# Substitutions in a minibinder against a PX domain-containing protein

A tryptophan, with its broad indole ring, is the most distinctive residue at this site on the target, a PX domain-containing protein. It sits on a strand, near loops that mix glutamates with hydrophobic side chains.

Target sequence: MATKAKQDKIWFFDVTDPQLHPNGFTIYRVTCKVFMINSPESLTETVVWKRYNDFKQLFKAMFSLHRALHRRDKFPEFAKPKVFGIFEESVIEERRQSALRLLRFISEQPHLSNSNVLRKFLEVVLYF

Starting binder sequence: QLPPRPAGYNKATVKLQPTDADGNRPAEVSIYRDDGTVRTFEGDAAKQSTDELIAEGYRRAFQ

Folding the sequences together gives this model.
């Protein structure tokens, strides 16, 4: 029996509110809003708190998935690792912007936004 | 605008339903602890923004 074609989702991301986590790293508030184009009143908003390493892992996994599907769309650059100055406001802001840019790119690519990689990124993470 | 993240809670969700015939917009707010356990509350997005619903959820789960 044929399944009716699924309607496109609209994804919205924001990365805000950097804070110092008690374990000595910066966490960022990630807001994700998802709704169906044909049912815009049905909305799911997810808020998760993530650190640079979480965004870096997301970047690596999404880059690999994007390349594996022979996509040649330009993939965004991501903030380089740093040894010093990770609490400098400029580094925190660069990482925030990098994460937002990555998430916006993911929102534009259905093969990325529908992936298990994004789903797992939006799950709870235990930090030590 | 929003309060700082409460310690031990790193995820929240709000699921909205369409506005019903009475003008209510049912919302399910879920507050996740870092261990993955969840506290769920019902709200009305016709009365509060999603940010306000999350803040209320944190307040109730924090108690």
């Amino acid at each position: 029996m044929a399944t009716k074609a699924k309607q496109d989702k609209i994804w919205f991301f924001d990365v805000t509110d950097p804070q110092l986590h008690p374990n000595g790293f910066t966490i960022y508030r990630v807001t994700c809003k998802v709704f169906m184009i044909n049912s815009p009143e049905s909305l799911t908003e997810t808020v998760v708190w993530k650190r640079y390493n979480d965004f870096k892992q997301l970047f690596k996994a999404m880059f690999s998935l994007h390349r594996a599907l022979h996509r040649r769309d330009k993939f965004p650059e991501f903030a380089k690792p740093k040894v010093f100055g990770i609490f400098e406001e400029s580094v925190i802001e660069e990482r925030r912007q990098s994460a937002l840019r990555l998430l916006r790119f993911i929102s534009e690519q259905p093969h990325l936004s529908n992936s298990n990689v994004l789903r797992k990124f939006l799950e709870v993470v235990l930090y030590f | 605008q929003l309060p700082p993240r409460p310690a031990g809670y790193n995820k929240a969700t709000v699921k909205l339903q369409p506005t019903d015939a009475d003008g209510n917009r049912p919302a399910e707010v879920s507050i996740y602890r870092d261990d993955g356990t969840v506290r769920t509350f019902e709200g009305d997005a016709a009365k509060q923004s999603t940010d306000e619903l999350i803040a209320e959820g944190y307040r109730r789960a924090f108690q």

All structures and binding outcomes here are computed predictions, not laboratory measurements.

At the start, the binder's first strand pairs with the target: binder Ala12, Val14 and Leu16 make backbone hydrogen bonds with target Val47, Glu45 and Leu43, respectively. Each mutant is made from the best design so far and compared with it, and its substitutions are carried forward only where stated.

## P18A + D34M

Q: P18A + D34M would impair predicted recognition of the target. True?

A: Not true; recognition is predicted to improve. Binder Ala18 rests against target Glu41, as the proline did. In another binder loop, Asp34 only grazed target Leu126, whereas Met34 lies against Val124, Leu126 and Tyr127. Binder Asn10 and Lys11 also gain contacts with target Val124 and Glu123, respectively. Methionine plausibly suits this hydrophobic patch better than a carboxylate, though neither substitution is tested alone. Both are carried forward.

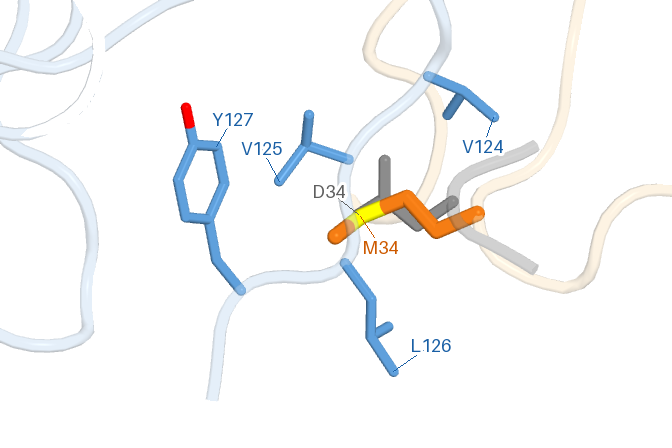
D34M beside target Val124, Leu126 and Tyr127, with the old side chain gray, the new one orange and target residues blue. Dashes in these pictures mark polar contacts in a single prediction; the text follows the consensus of the predictions, so the two can differ.

## Q1R + L16F + A18G

Q: Would dropping Q1R + L16F + A18G from the panel mean missing a better binder?

A: No; predicted binding declines sharply. Binder position 1 has no lasting contact either way, and Phe16 keeps leucine's contacts with target Leu43. Binder Gly18 nearly loses target Glu41, the pose shifts, and binder Asn10 lets go of target Val124 and Val125. Glycine may make its loop too flexible.

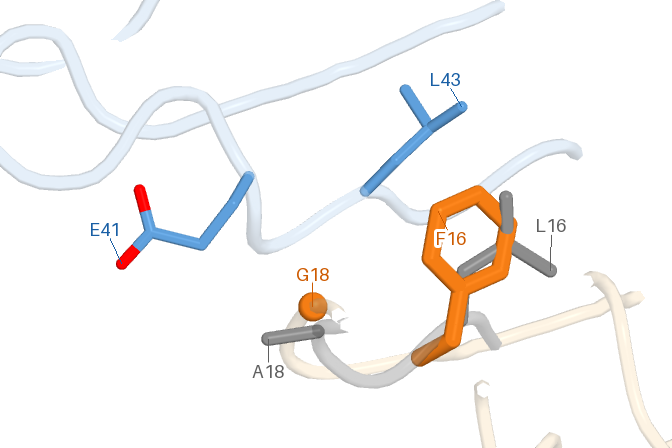
L16F and A18G with target Glu41 and Leu43.

## K11I + K15E + R25Y

Q: Should K11I + K15E + R25Y be avoided?

A: Yes, predicted binding drops steeply, and no reliable pose emerges. Binder Lys11 lay among target Thr46, Val48, Leu122, Glu123 and Val124, hydrogen-bonding to the Leu122 backbone, while binder Arg25 bonded to the backbone of target Glu41. Binder Lys15 made only glancing contact. Isoleucine lacks lysine's reach and amino group, which may account for part of the loss.

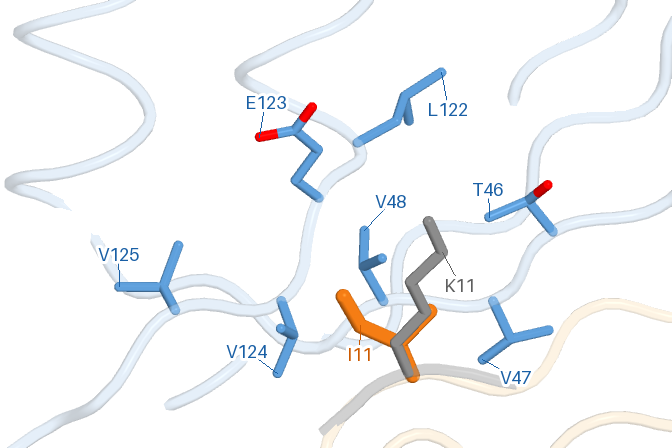
K11I laid onto the earlier pose, among target Thr46, Val48, Leu122, Glu123 and Val124.

## L16F + R25Y

Q: What is the predicted effect of L16F + R25Y on binding?

A: Negative. Binder Phe16 again preserves the strand's contacts with target Leu43, but Tyr25, in a binder loop, loses arginine's hydrogen bond to target Glu41 and finds no replacement. Binder Leu2 also leaves target Arg29. The missing bond is a plausible cause, as arginine is a longer, more adaptable donor than tyrosine.

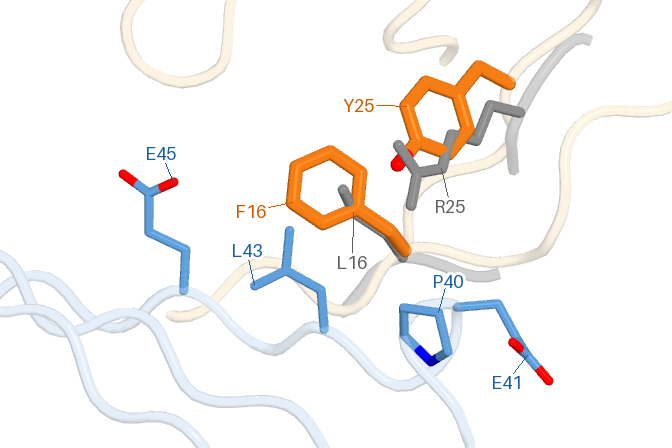
L16F and R25Y with target Pro40, Glu41, Leu43 and Glu45.

## V14I + R25E + M34Q

Q: V14I + R25E + M34Q would impair modelled recognition. True?

A: True, modelled recognition is greatly impaired, and the binder cannot be placed with confidence. Isoleucine adds bulk where binder Val14 paired with target Glu45. Binder Glu25 cannot donate arginine's hydrogen bond and may repel target Glu41, while Gln34 offers a polar amide to the patch that methionine covered. Any of these could contribute.

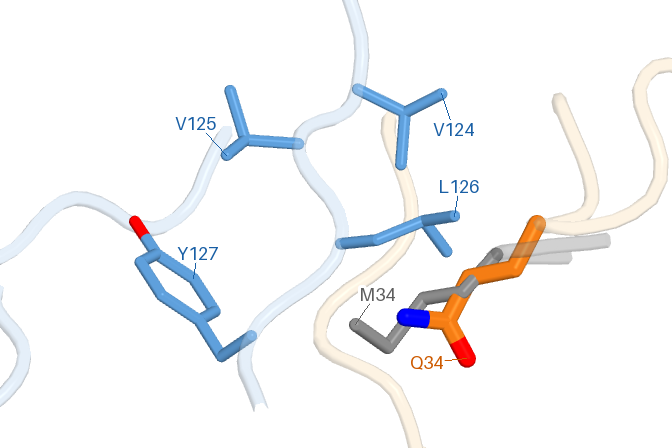
M34Q with target Val124, Val125, Leu126 and Tyr127.

## A18P + T50Y

Q: If A18P + T50Y leaves the panel, is a better binder lost?

A: No; expected binding falls a long way, with no dependable pose. Binder Pro18 merely restores the starting residue beside target Glu41, so suspicion falls more on the binder's helix. There Thr50 hydrogen-bonded to target Glu45, and the much larger tyrosine may not fit.

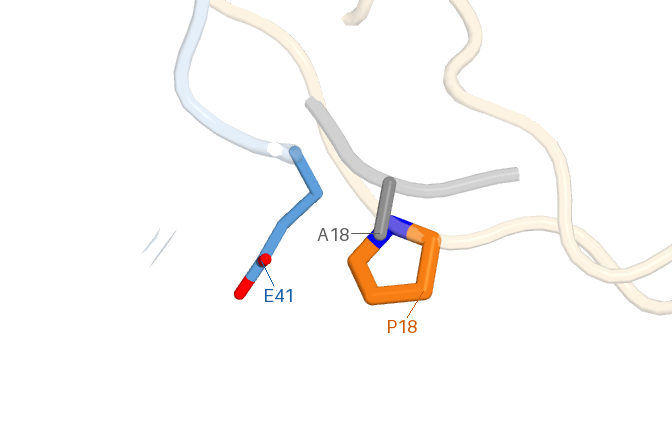
A18P laid onto the earlier pose, beside target Glu41.

## A18L + R25E

Q: Is A18L + R25E a pair to avoid?

A: Yes, computed binding drops heavily and the pose becomes uncertain. Both binder loop positions met target Glu41, Ala18 by packing and Arg25 by a hydrogen bond. Leucine may crowd that spot, and glutamate would bring a negative charge toward an acidic residue.

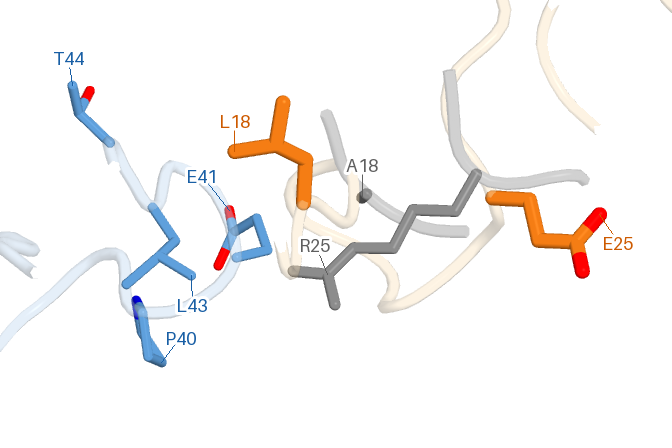
A18L and R25E laid onto the earlier pose, near target Pro40, Glu41 and Leu43.

## R5K + K15G

Q: How does R5K + K15G affect predicted binding?

A: Negatively, and by a wide margin; no trustworthy pose is found. Binder Arg5 reached from a loop to target Ile27 and Trp49, and lysine keeps its charge without the flat guanidinium that can lie against a ring. Binder Lys15 only brushed target Leu43 and Thr44, but glycine favors strands poorly and may loosen the pairing.

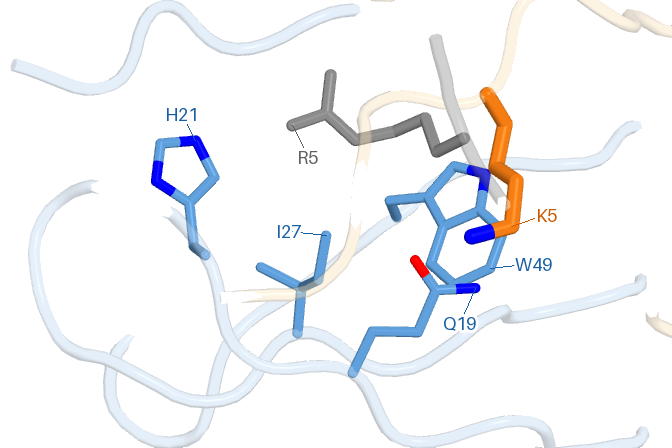
R5K laid onto the earlier pose, near target His21, Ile27 and Trp49.

## N10Y + K11I

Q: N10Y + K11I would weaken predicted recognition. True?

A: True, predicted recognition is far weaker, and the binder's placement is unresolved. Binder Asn10, just before the first strand, paired with the backbone of target Trp49, touched Val124 and hydrogen-bonded to Val125. Together with binder Lys11, it linked two segments of the target, a job that a bulky ring and a branched hydrocarbon probably cannot do.

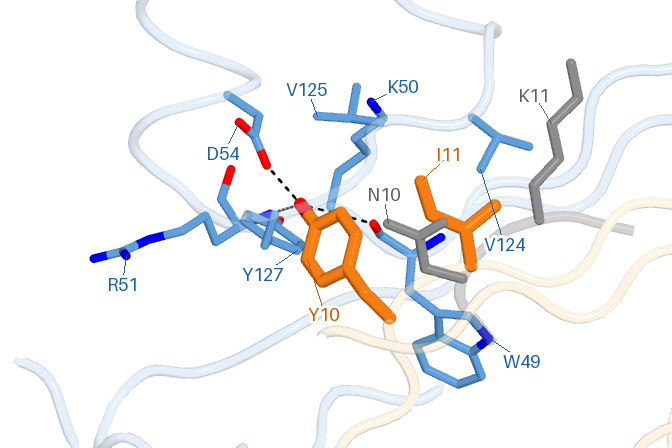
N10Y and K11I with target Trp49, Val124, Val125 and Tyr127.

## P3L + M34W + G57A

Q: Would dropping P3L + M34W + G57A mean missing a better binder?

A: Yes; it is predicted to bind better. Binder Trp34 covers target Leu126, Tyr127 and Phe128, giving up methionine's contact with Val124. Binder Asn10 moves its packing to target Val125 and its hydrogen bond to the Tyr127 backbone, and binder Lys11 gains a salt bridge with target Glu123.

The large indole plausibly suits this hydrophobic end of the target. Binder Leu3 and Ala57, like their predecessors, make no lasting contact, but alanine could steady the helix, so the credit cannot be assigned. All three are carried forward.

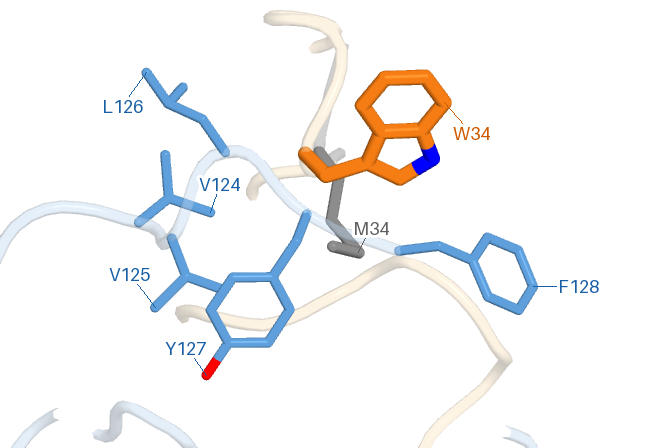
M34W with target Val124, Leu126, Tyr127 and Phe128.

## A12K + W34Y

Q: Should A12K + W34Y be avoided?

A: Yes, modelled binding drops severely, leaving no convincing pose. Binder Ala12 paired with target Val47, and a long, charged lysine may be hard to house within the paired strands. Binder Tyr34 also offers less surface than tryptophan to target Leu126 and its neighbors.

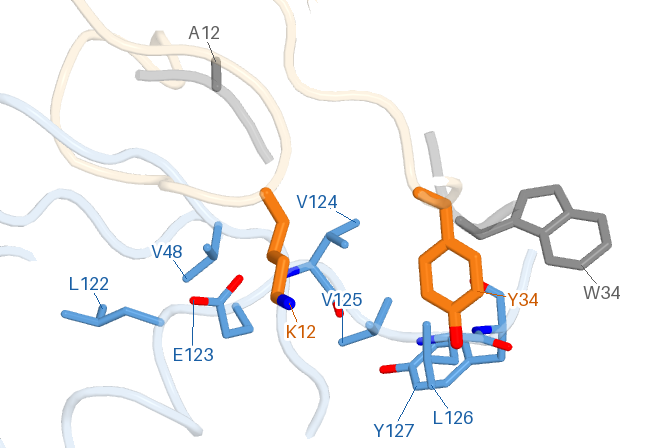
A12K and W34Y laid onto the earlier pose, near target Val48, Val124, Leu126 and Tyr127.

## N10W + A18H + W34S

Q: What is the expected effect of N10W + A18H + W34S on binding?

A: Negative, strongly so. Binder Trp10 keeps the backbone bond to target Trp49 and leans on Val47 and Trp49, but lacks asparagine's links to Val125 and Tyr127. Binder Ser34 scarcely reaches target Leu126, while binder His18 still meets target Glu41. A loosened hold on the target's terminal loop is a likely explanation.

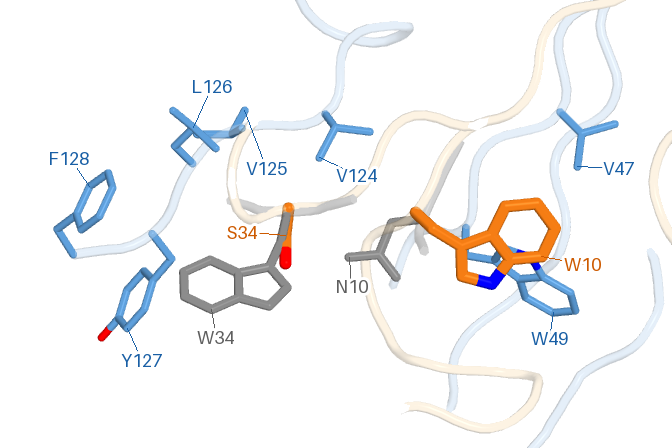
N10W and W34S with target Val47, Trp49, Val125 and Leu126.

## K11I + A12T

Q: K11I + A12T would impair computed recognition. True?

A: True, computed recognition suffers badly, and no credible pose remains. Binder Ile11 cannot supply lysine's hydrogen bond to target Leu122 or its salt bridge with Glu123, and binder Thr12 adds a branch opposite target Val47. Both new residues generally favor strands, which suggests that strand preference alone is not enough here.

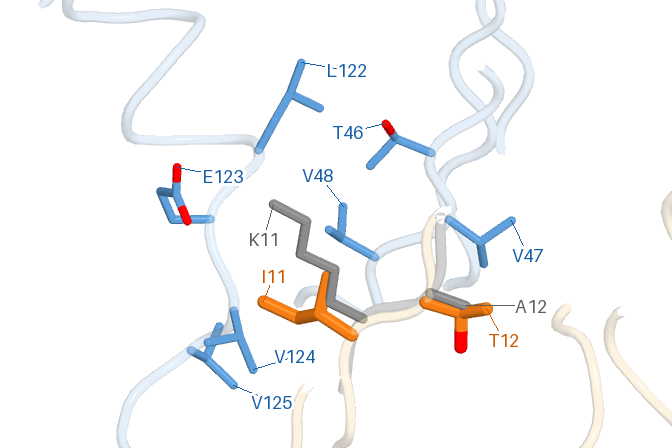
K11I and A12T laid onto the earlier pose, near target Val47, Val48, Leu122 and Glu123.

## L2R + W34F

Q: Would a panel without L2R + W34F be missing a better binder?

A: No; predicted binding declines. Binder position 2 only skims target Asp17 with either residue. Binder Phe34 retains target Leu126 but not Tyr127 or Phe128, and the bonds from binder Asn10 and Lys11 to target Tyr127 and Glu123 disappear. The smaller ring may support this region less well than tryptophan.

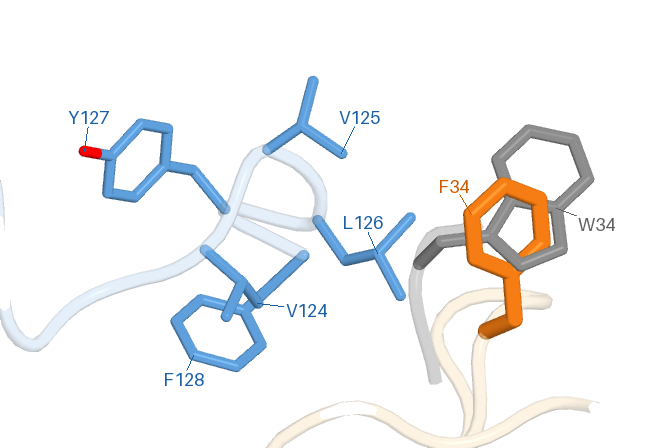
W34F with target Leu126, Tyr127 and Phe128.

## V14F + R33L

Q: Is V14F + R33L a pair to avoid?

A: Yes, expected binding drops greatly. Binder Phe14 keeps its backbone bond and adds packing against target Leu43 and Glu45. On the binder's second strand, Leu33 loses arginine's faint contact with target Val124 and Phe128. Binder Asn10 releases target Val125 and Tyr127, and binder Lys11 loses its salt bridge. The added packing may come at the expense of fit elsewhere.

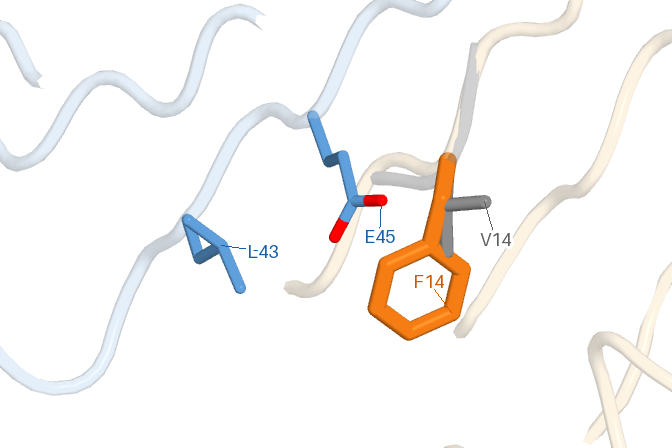
V14F with target Leu43 and Glu45.

## R5W + L16R

Q: What is the modelled effect of R5W + L16R on binding?

A: Negative. Binder Trp5 adds target His21 and Ile27 to arginine's contact with Trp49, and binder Arg16 adds a salt bridge with target Glu45 while holding Leu43. However, binder Asn10 again releases target Val125 and Tyr127, and binder Lys11 loses its salt bridge. These losses may outweigh the gains, though the contacts do not settle it.

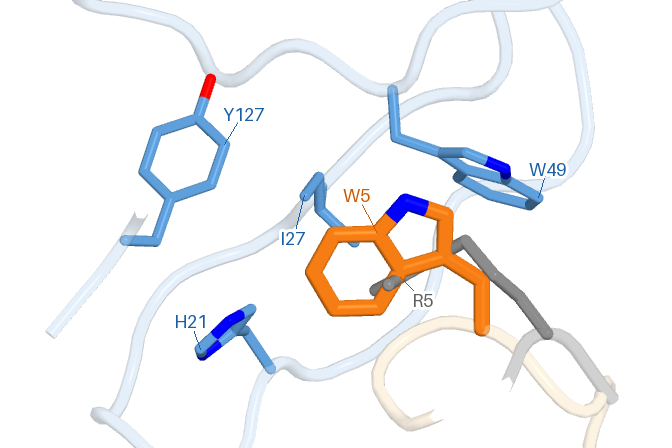
R5W with target His21, Ile27, Trp49 and Tyr127.

## R5Y + A46T

Q: R5Y + A46T would impair predicted recognition. True?

A: Not true; predicted recognition improves. Binder Tyr5 lies against target Trp49, as arginine did, and binder loop position 46 has no steady contact before or after. Binder Gln1 now meets target Leu20, and binder Leu3 meets target His21 and Pro22. In exchange, binder Trp34 loses target Tyr127 and Phe128, and binder Asn10 loses its bond to Tyr127. Tyrosine may help seat the binder's N-terminal loop, though its effect is not isolated. Both substitutions are carried forward.

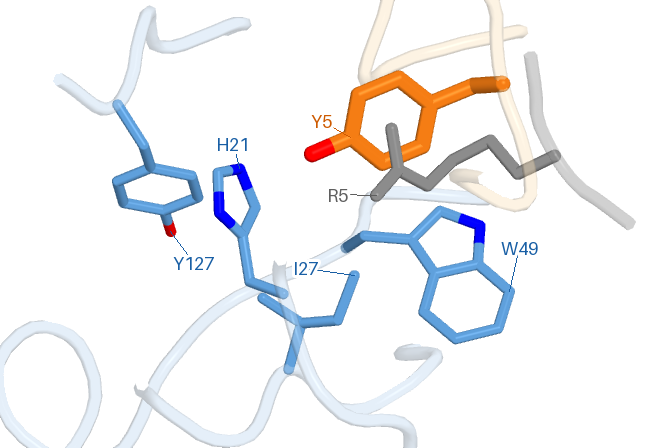
R5Y with target His21, Ile27, Trp49 and Tyr127.

## K11M + K15L + R33Y

Q: Would dropping K11M + K15L + R33Y mean missing a better binder?

A: No; computed binding declines steeply, with no reliable pose. Binder Lys15 rested on target Thr44, and binder Arg33 only grazed target Val124. Binder Met11 approximates lysine's hydrocarbon stem but cannot donate its hydrogen bond to target Leu122. This hints that the amino group matters, although the other substitutions could share the blame.

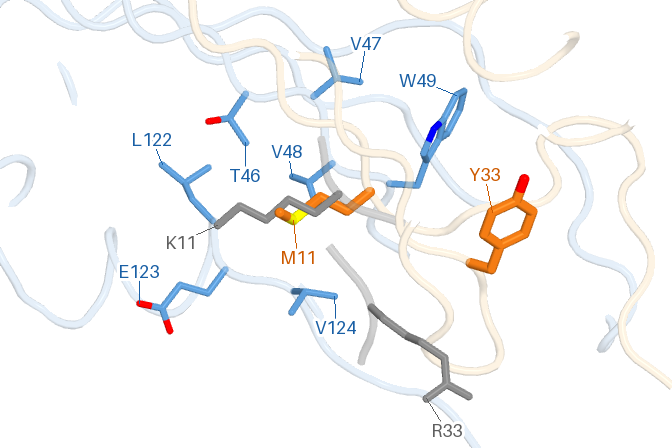
K11M and R33Y with target Thr46, Val48, Leu122 and Val124.

## The best design overall

The best design carries P3L + R5Y + P18A + D34W + A46T + G57A. It is predicted to bind far better than the start, with a confidently modelled interface.

Final binder sequence: QLLPYPAGYNKATVKLQATDADGNRPAEVSIYRWDGTVRTFEGDATKQSTDELIAEAYRRAFQ

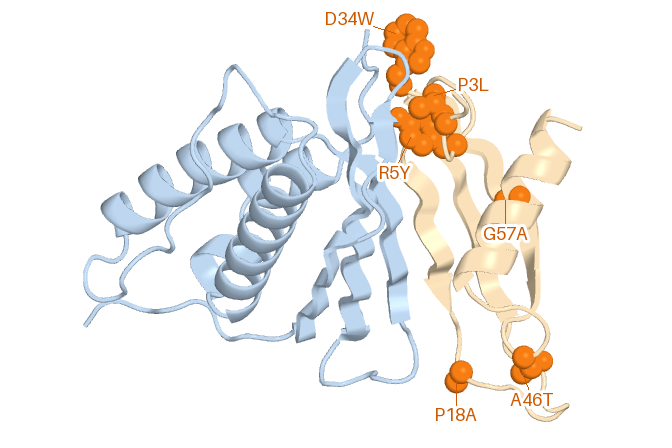
The whole final complex, with the target pale blue, the binder pale orange and side chains that differ from the start as orange spheres.

## What this target wants from a binder

The predictions favor a paired strand, with binder Asn10, Ala12, Val14 and Leu16 bonded to the backbone of target Trp49, Val47, Glu45 and Leu43. Two hydrogen-bond donors, the binder's compact Asn10 and long Lys11, also reach target Val125 and Leu122. From the binder's helix, small polar Thr50 meets target Glu45, acidic Asp51 meets target Arg29, and hydrophobic Ile54 meets target Val47.

Around this core, they favor tryptophan at binder position 34 against target Leu126, tyrosine at 5 against target Trp49, and leucine at 3 against target His21 and Pro22. Beside target Glu41, they favor the binder's small Ala18 and hydrogen-bonding Arg25.

They disfavor mutants that make binder position 11 hydrophobic, replace Arg25, put a smaller or polar residue at 34, introduce glycine at 15 or 18, or enlarge 10, 12, 14, 16 or 50. Because every mutant combines substitutions, each of these preferences is an inference.